A small helical binder against the UPF0200 protein ENI53_00170, one round at a time

Our target was the UPF0200 protein ENI53_00170, or possibly one domain of it; UPF marks a family of uncharacterized proteins. This is the target sequence: MKAIAFTGLPGAGKTEAVNIAKELGIKVVSMGDEVRNETMARGFELNDSNVGRVADEMREKYGKDIWAKKCLKKIKNNEIVVIDGIRNIEEVETFKNAIRNFILIAIHASPSTRYERLMNRRRKDDSTKIEDLKKREKRELAWGIGNVIAMADIIVVNEGSLEEFREKIMEILKN

The binder was a 65-residue minibinder, and two of its helices did the work. This is the starting design: MSSEDDEERREVMRNLMRRFEESLRKKSPEERREYLRVFADVLREFLTEEEQREFFARYAALLRQ

In silico complex, binder last:
Amino acid sequence: MKAIAFTGLPGAGKTEAVNIAKELGIKVVSMGDEVRNETMARGFELNDSNVGRVADEMREKYGKDIWAKKCLKKIKNNEIVVIDGIRNIEEVETFKNAIRNFILIAIHASPSTRYERLMNRRRKDDSTKIEDLKKREKRELAWGIGNVIAMADIIVVNEGSLEEFREKIMEILKN
Amino acid sequence: MSSEDDEERREVMRNLMRRFEESLRKKSPEERREYLRVFADVLREFLTEEEQREFFARYAALLRQ
């Protein structure tokens, strides 16, 4: 069993890396999908408010690594997977304890590059989410991801063209 | 802003720096400079100017290697 997890601040390129894995036919397990599944199982509509509340309630009740544990149930012993959605160190530790060959990759871009990319996005949902988050809540989210980045095994800098980035990610995923 | 919030923030920062230092010790000398630059970029999102000065003072010797 081998698992590769991507992390990074918003606008760094994590979503692009995950999409590349999907294009290559690599299985992706997503903590966000597990949150959405639980939200639906509770009978709630899938909107950002309900999803966020369910995510936080489950972490509070069952531990900060609950979504990692749910993802682990979907990983078979003899497959290669990409793990999406790591937000805290407890999740990293849970994956490292359960998966012998677990590699954490931080995708990085400078603050100016990330801001430019986020402002250039056409999707209204992304823009609304950024504007609706309180400054304090944004900082607390970023501190969690900052701790995950501090634990990364490999750093991939994404400051250049999309093609340069795709080549780096494909090389990592094909090894 | 209460003194309790300041203490909680300092605790979070200390834990983050400890984890960063542990990770840095596992890196080769060649990797350490790039890793420090990347982490400095990450910290600019969260740090006050005073905290940034403390960070750079603490790791200035490593950045020069």

The site on the target was mostly greasy, with polar spots in between. I89, E90 and E93 came from one helix, and A142, G146, N147, I149, A150 and M151 from another stretch of helix. After that came a loop, A152 and D153, whose backbone offered hydrogen bonds, and then a strand with I154, I155 and V157. H108, P111 and R114 lay at another edge. In the starting model, the binder's helix 1 used L16, R19 and S23 here, and its helix 2 used Y35, V38, F39, D41, V42, E45 and F46. No experiment has checked any of this: the structures and the effects of the mutations alike are computed.

The first round had one mutation, K27->L, in the loop between the binder's helices. Binding with K27->L was predicted to worsen, so the starting design stayed the best design so far. The K27 side chain had hydrogen bonded to the target's backbone at A152 and D153. L27 had no reliably modelled contact, probably because a leucine side chain cannot hydrogen bond at all.

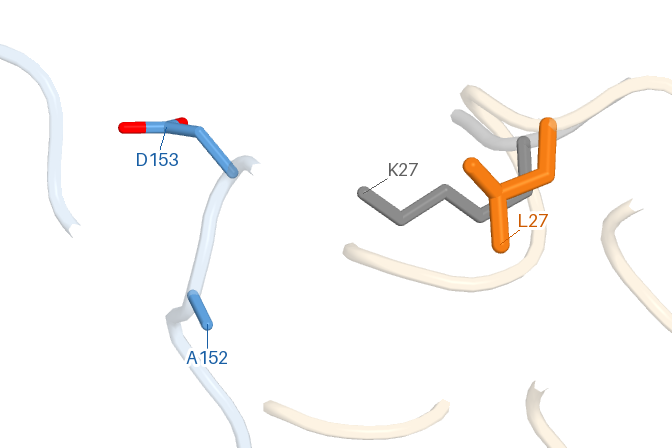
Close-up of K27->L, with the old side chain in gray, the new one in orange and target residues A152 and D153 in blue. Throughout, dashed lines are the polar contacts of just the one model drawn; only those that persist from model to model count as bonds in the text.

The second round changed helix 2 with E45->G. Binding-wise, the E45->G variant was predicted to be improved, and it became the best design so far. That was a surprise on paper. E45 had formed a salt bridge with the target's R114 and rested against P111, while G45 made only slight contact with K138. Elsewhere, the hydrogen bond from binder Y35 moved from the backbone of A150 to that of D153. The contacts don't explain the gain.

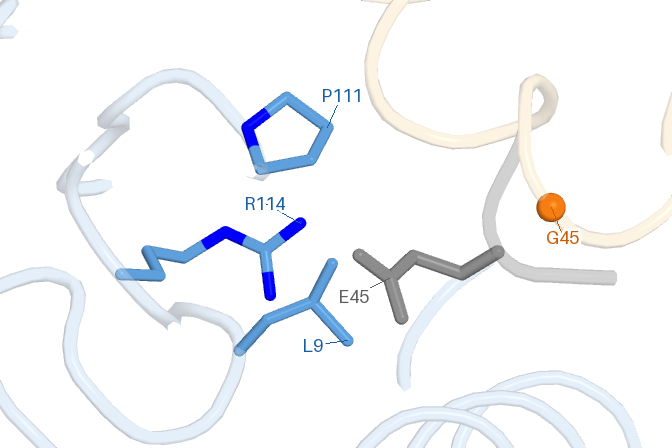
Close-up of E45->G, with target residues L9, P111 and R114.

Round three combined E8->L and F20->L in helix 1 with Y35->R in helix 2. For binding to the target, the trio was predicted to be neutral, and it was not carried forward. Position 8 touched nothing steadily before or after. L20 kept only a weak contact with A150, where F20 had sat snugly. R35 hydrogen bonded to the backbone of A152 and D153 and still lay against I155, though K27 lost its bond to A152. One fair inference is that arginine, being long and polar, could stand in for tyrosine here.

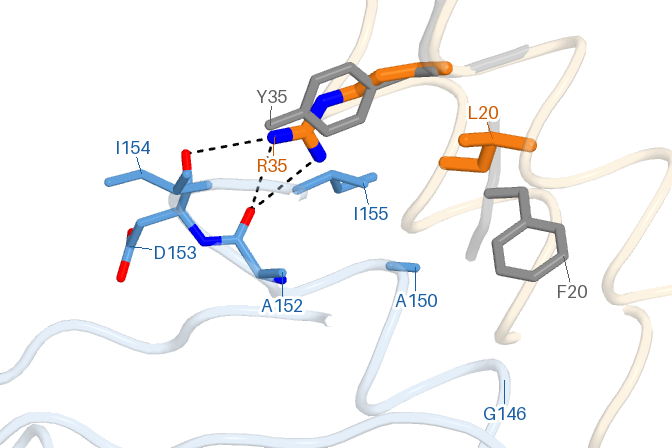
Close-up of Y35->R and F20->L, with target residues G146, A150, A152, D153, I154 and I155.

The fourth round took Y35->R by itself. Carrying Y35->R, the binder was expected to attach to the target with equal firmness, so the best design so far stood. R35 reached the backbone of A152 instead of D153 and kept I155. Binder D41 gained a contact with S110, but S23 lost its hydrogen bond to the A150 backbone and K27 its bond to A152. Gains and losses may simply have offset each other.

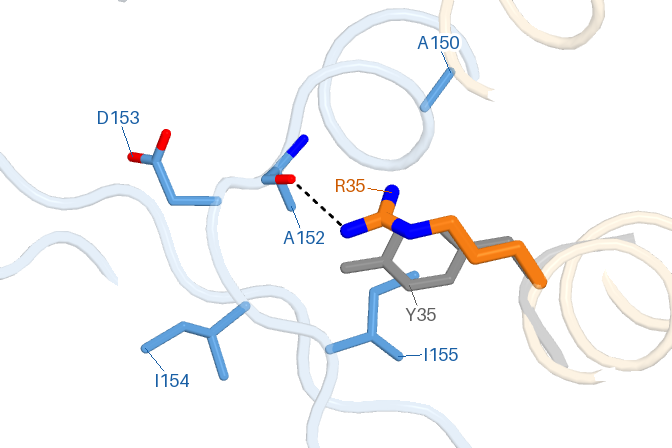
Close-up of Y35->R alone, with target residues A150, A152, D153, I154 and I155.

Round five brought R19->F and F20->L in helix 1 and Y35->H in helix 2. Binding with these three mutations was predicted to hold, and the best design so far did not change. R19 had hydrogen bonded to the target's N147; F19 gave that up and spread over I89, N147 and M151. L20 stayed against A150. H35 bonded to the backbone of A150 rather than D153 and kept I155. Greasy contact at position 19 may have paid for the lost hydrogen bond.

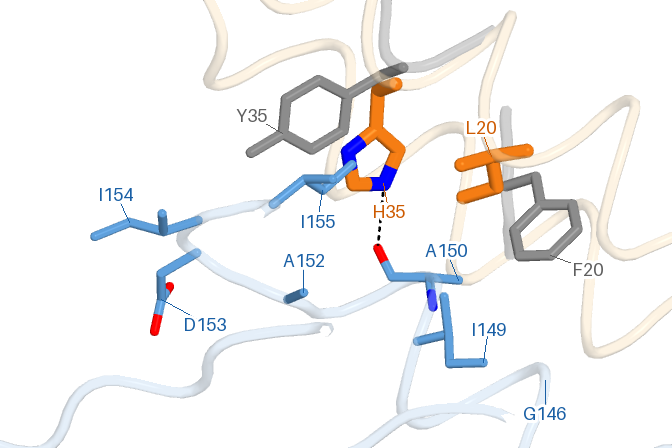
Close-up of Y35->H and F20->L, with target residues G146, I149, A150, A152, D153, I154 and I155.

In round six, two helix 2 positions changed: F39->P and R44->Q. Binding-wise, the double variant was predicted to be impaired, and it was dropped. F39 had covered I149 and A150, and R44 had grazed P111. Neither replacement had a dependable modelled contact. Proline fits poorly inside a helix and is smaller than phenylalanine, so it is a likely culprit, but the pair was never separated.

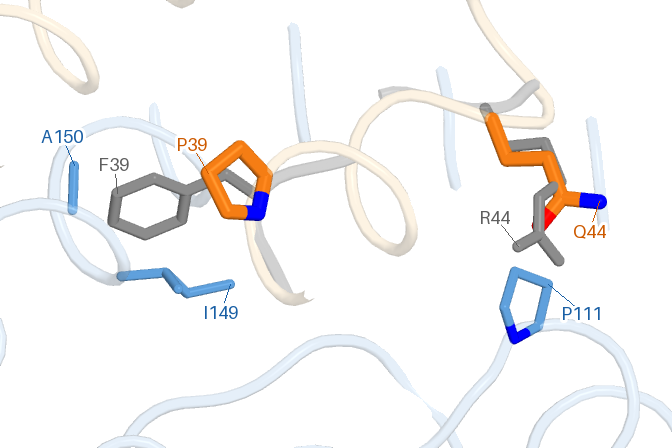
Close-up of F39->P and R44->Q, with target residues P111, I149 and A150.

Round seven paired E34->S with Y35->R, neighbors in helix 2. For binding to the target, the pair was predicted to be beneficial, and S34 and R35 were carried forward. E34 had only brushed V157, and S34 touched nothing steadily. R35 bonded to the backbone of A152 and D153 and kept I155, while S23 and K27 lost their backbone bonds. Since Y35->R alone had been neutral on this same background, E34->S seems to matter, alone or together with R35. Perhaps a negative charge was unwelcome beside a greasy valine.

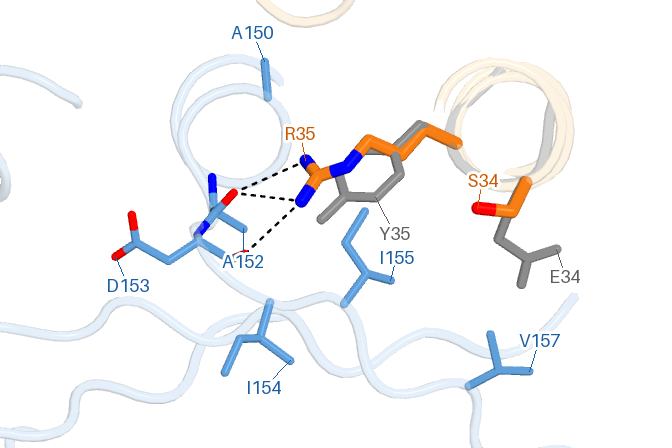
Close-up of Y35->R and E34->S, with target residues A150, A152, D153, I154, I155 and V157.

The eighth round put together S23->Y in helix 1 with R35->M and V38->I in helix 2. Carrying all three, the binder was expected to attach to the target much less firmly, so it went no further. Y23 lay against A150, and I38 kept V38's contacts with H108 and I155. M35 held on to I155 but lost the hydrogen bonds to A152 and D153, and F39 lost A150. Methionine's lack of hydrogen-bonding groups may be part of the cost, though the bulky Y23 is also a suspect.

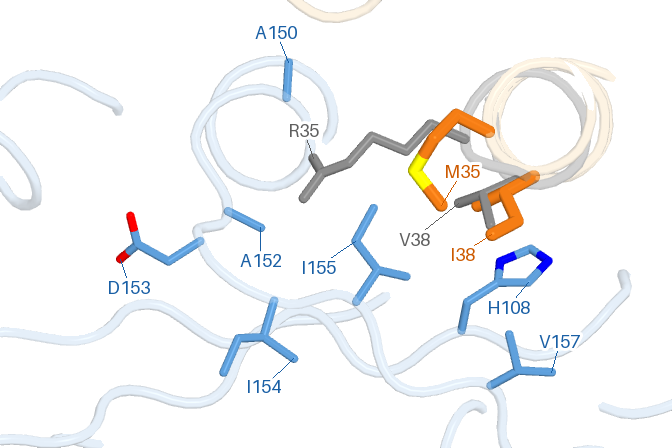
Close-up of R35->M and V38->I, with target residues H108, A150, A152, D153, I154, I155 and V157.

Next, in round nine, came L16->N in helix 1. Binding with L16->N was predicted to worsen, and L16 stayed. This one is instructive, because the new contacts looked rich. N16 still touched G146, and it hydrogen bonded to N147 through both its side chain and its own backbone. R19 even gained a salt bridge with E93, S23 regained its bond to A150, and F46 reached A142. The likely reason is that a polar side chain replaced a greasy one, and the added hydrogen bonds did not make up for it.

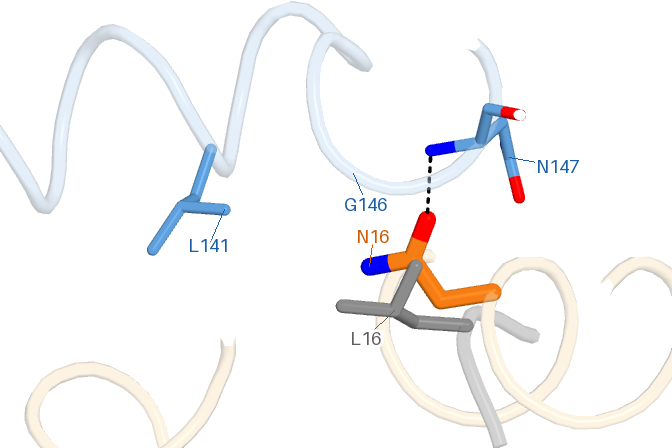
Close-up of L16->N, with target residues L141, G146 and N147.

Round ten mutated three contact-region positions: R19->Y in helix 1, and S34->F and F39->M in helix 2. Binding-wise, the triple variant was predicted to be improved, and all three were carried forward. Y19 covered I89, N147 and M151, where R19 had touched only N147. F34 settled on I155 and V157, and M39 kept A150. S23 and R35 both gained bonds to the A150 backbone, while F20 lost its close contact there. The extra aromatic surface on a greasy patch probably helped, but no single mutation can claim the credit.

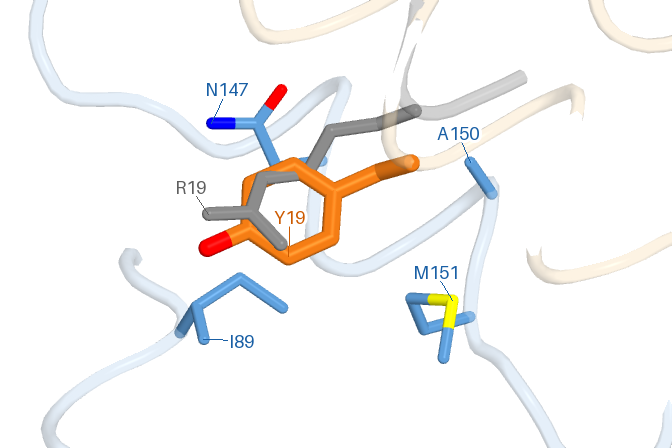
Close-up of R19->Y, with target residues I89, N147, A150 and M151.

Round eleven tested F34->H. For binding to the target, F34->H was predicted to be neutral, and F34 was kept. H34 only skimmed I155 and V157, which F34 had covered well. Histidine is also aromatic, which may be why the swap was tolerated.

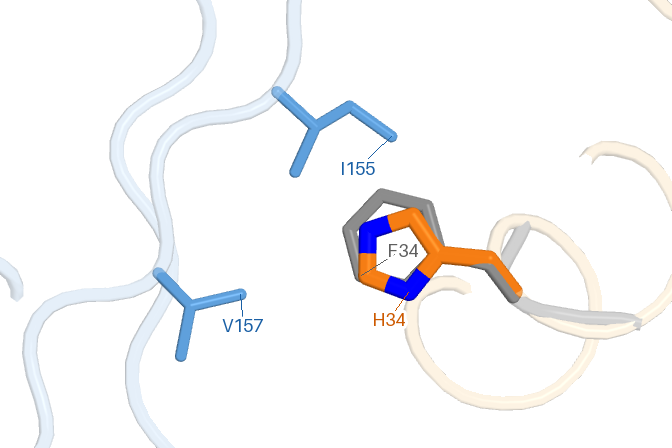
Close-up of F34->H, with target residues I155 and V157.

The twelfth round changed three valines: V12->I in helix 1, and V38->N and V42->W in helix 2. Carrying these, the binder was expected to attach to the target far less firmly, and the valines stayed. V12 had met A142, V38 had met H108 and I155, and V42 had met L9 and I149. None of the replacements had a trustworthy modelled contact. Tryptophan is much larger than valine and asparagine is polar, so either could have upset the fit; the round can't say which.

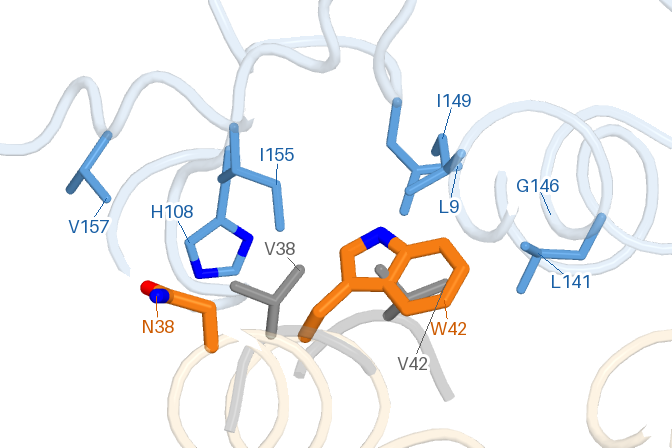
Close-up of V42->W and V38->N, with target residues L9, H108, L141, G146, I149, I155 and V157.

In round thirteen the mutations were F20->Y in helix 1, and M39->L and R44->F in helix 2. Binding with this trio was predicted to worsen greatly, and none was kept. Y20 gained a firmer contact with A150, and F44 stayed on P111 as R44 had. L39, however, lost M39's contact with A150, and D41 lost S110. Leucine's shorter reach may be to blame, but that remains a guess with three changes at once.

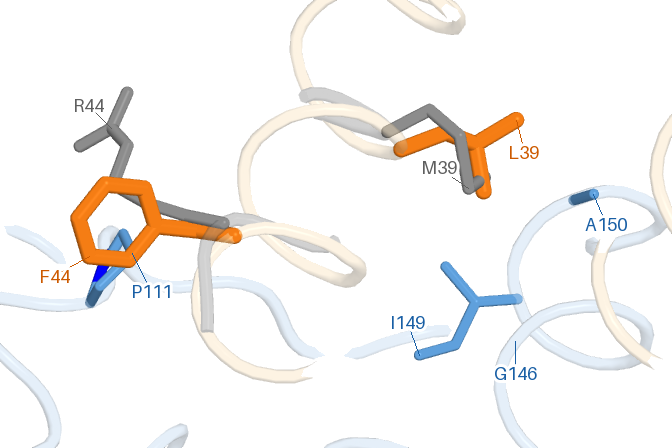
Close-up of M39->L and R44->F, with target residues P111, G146, I149 and A150.

Round fourteen was a single small change in helix 1, M13->L. Binding-wise, the M13->L variant was predicted to be improved, and L13 was carried forward. Neither side chain had a steady contact with the target, so the contacts offer no explanation.

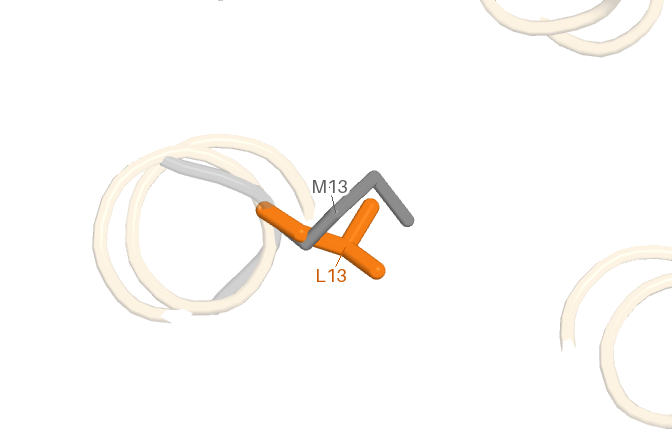
Close-up of M13->L, where no target residue is close enough to be drawn.

Round fifteen joined E11->R and S23->A in helix 1 with F46->A in helix 2. For binding to the target, the combination was predicted to be strongly detrimental, and it was left behind. Position 11 had no steady contact either way. A23 lost S23's hydrogen bond to the A150 backbone, and R35 lost its own bond there. A46 still touched K138 and L141, but alanine is far smaller than phenylalanine, so less greasy surface was probably covered.

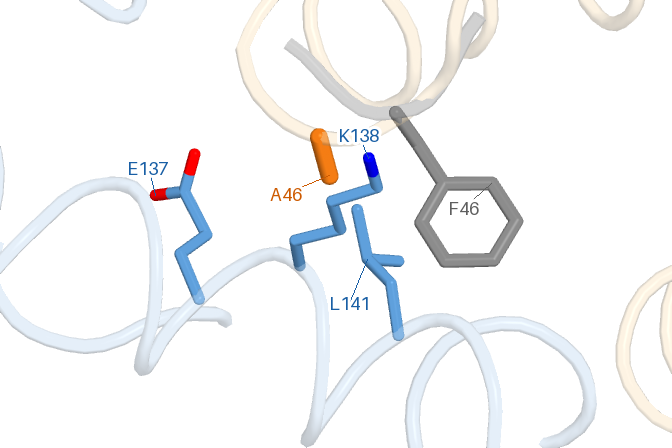
Close-up of F46->A, with target residues E137, K138 and L141.

Round sixteen combined N15->E and F20->I in helix 1 with R32->K in helix 2. Carrying them, the binder was expected to attach to the target more firmly, and all three were carried forward. E15 hydrogen bonded to N147, which N15 had merely grazed, although it also sat near the like-charged E90. I20 kept a light touch on A150, and position 32 touched nothing steadily. L16 regained its contact with N147, and M39 added I149. The new hydrogen bond may have outweighed the repulsion, but the three changes were not separated.

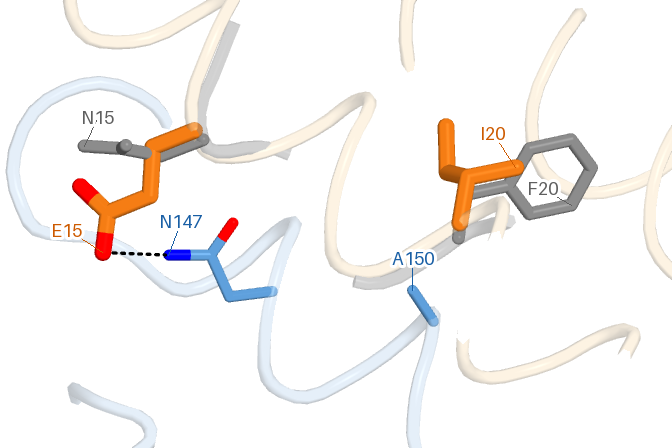
Close-up of N15->E and F20->I, with target residues N147 and A150.

Round seventeen tried F34->Y and R44->E, both in helix 2. Binding with the two mutations was predicted to hold, so the best design so far stayed put. Y34 kept I155 and V157 and added a hydrogen bond to the I155 backbone, and E44 stayed on P111. Tyrosine keeps the aromatic ring, which fits with the lack of change.

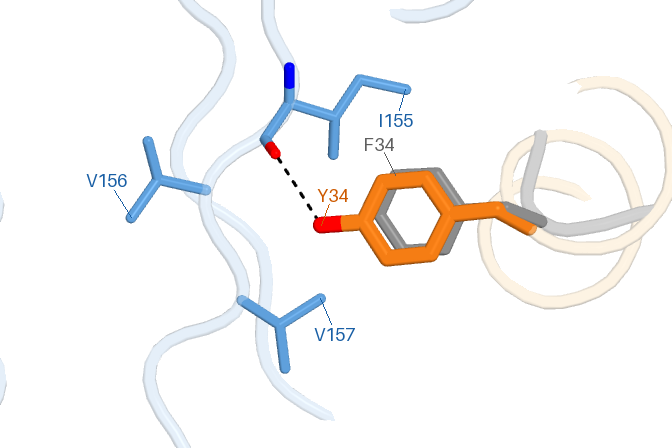
Close-up of F34->Y, with target residues I155, V156 and V157.

Round eighteen returned to helix 1 with S23->N. Binding-wise, the S23->N variant was predicted to be impaired, and S23 stayed. N23 rested against A150 and M151 but lost the hydrogen bond to the A150 backbone. E15 lost its bond to N147, E22 its contact with M151, and R35 its bond to A150. Asparagine is larger than serine, and that small difference in size may have been enough to disturb the neighbors.

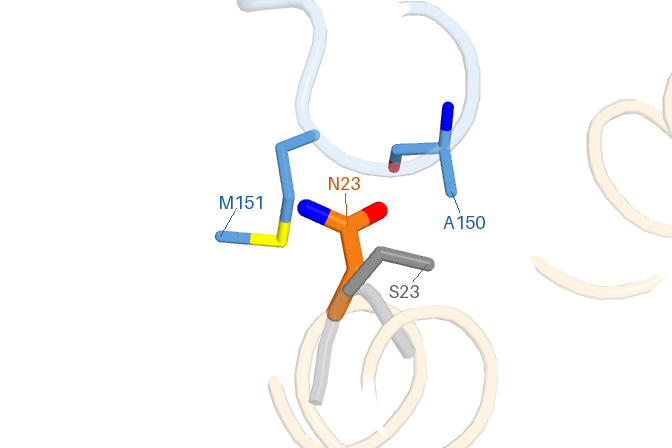
Close-up of S23->N, with target residues A150 and M151.

That closed the series, and the overall best was the design from round sixteen, predicted to bind far better than the start. Its sequence is: MSSEDDEERREVLRELMRYIEESLRKKSPEEKRFRLRVMADVLRGFLTEEEQREFFARYAALLRQ

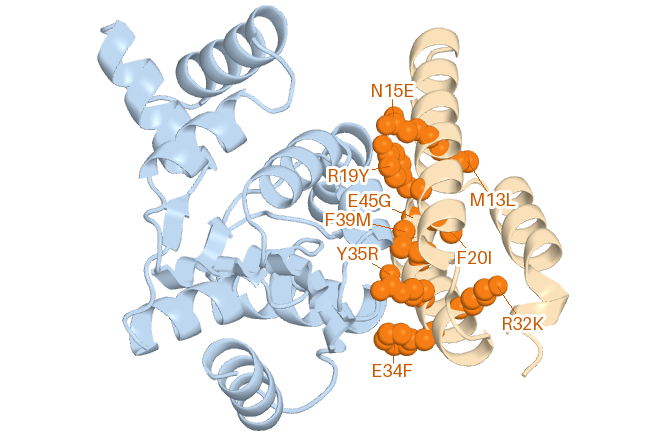
The whole final complex, with the target in pale blue, the binder in pale orange and the side chains that differ from the start as orange spheres.

So what does this target want from a binder? The predictions favor a greasy core with a few well-placed hydrogen bonds. In helix 1, keep leucine at 16, since asparagine alone was predicted to cost binding. Keep a small serine at 23, bonded to the A150 backbone: asparagine alone looked worse, and tyrosine and alanine appeared only in losing combinations. An aromatic at 19 suits I89, N147 and M151, with tyrosine part of an improving set and phenylalanine part of a neutral one.

In helix 2, an aromatic at 34 suits I155 and V157, and phenylalanine, histidine and tyrosine came out about level. Position 35 wants a side chain that hydrogen bonds to the backbone between A150 and D153 while touching I155; arginine, tyrosine and histidine all managed it, and methionine fell in a losing set. Methionine or phenylalanine worked at 39, whereas proline and leucine came with losses. Valine at 38 and 42 and phenylalanine at 46 are the cautious choices, though their replacements were tested only in groups. D41, bonded to H108, was never varied. Glycine at 45 and leucine at 13 were favored for reasons the contacts don't show.

What to avoid, then, is trading greasy contact for polar bonds at 16, crowding position 23, or judging a mutation by its own contacts alone.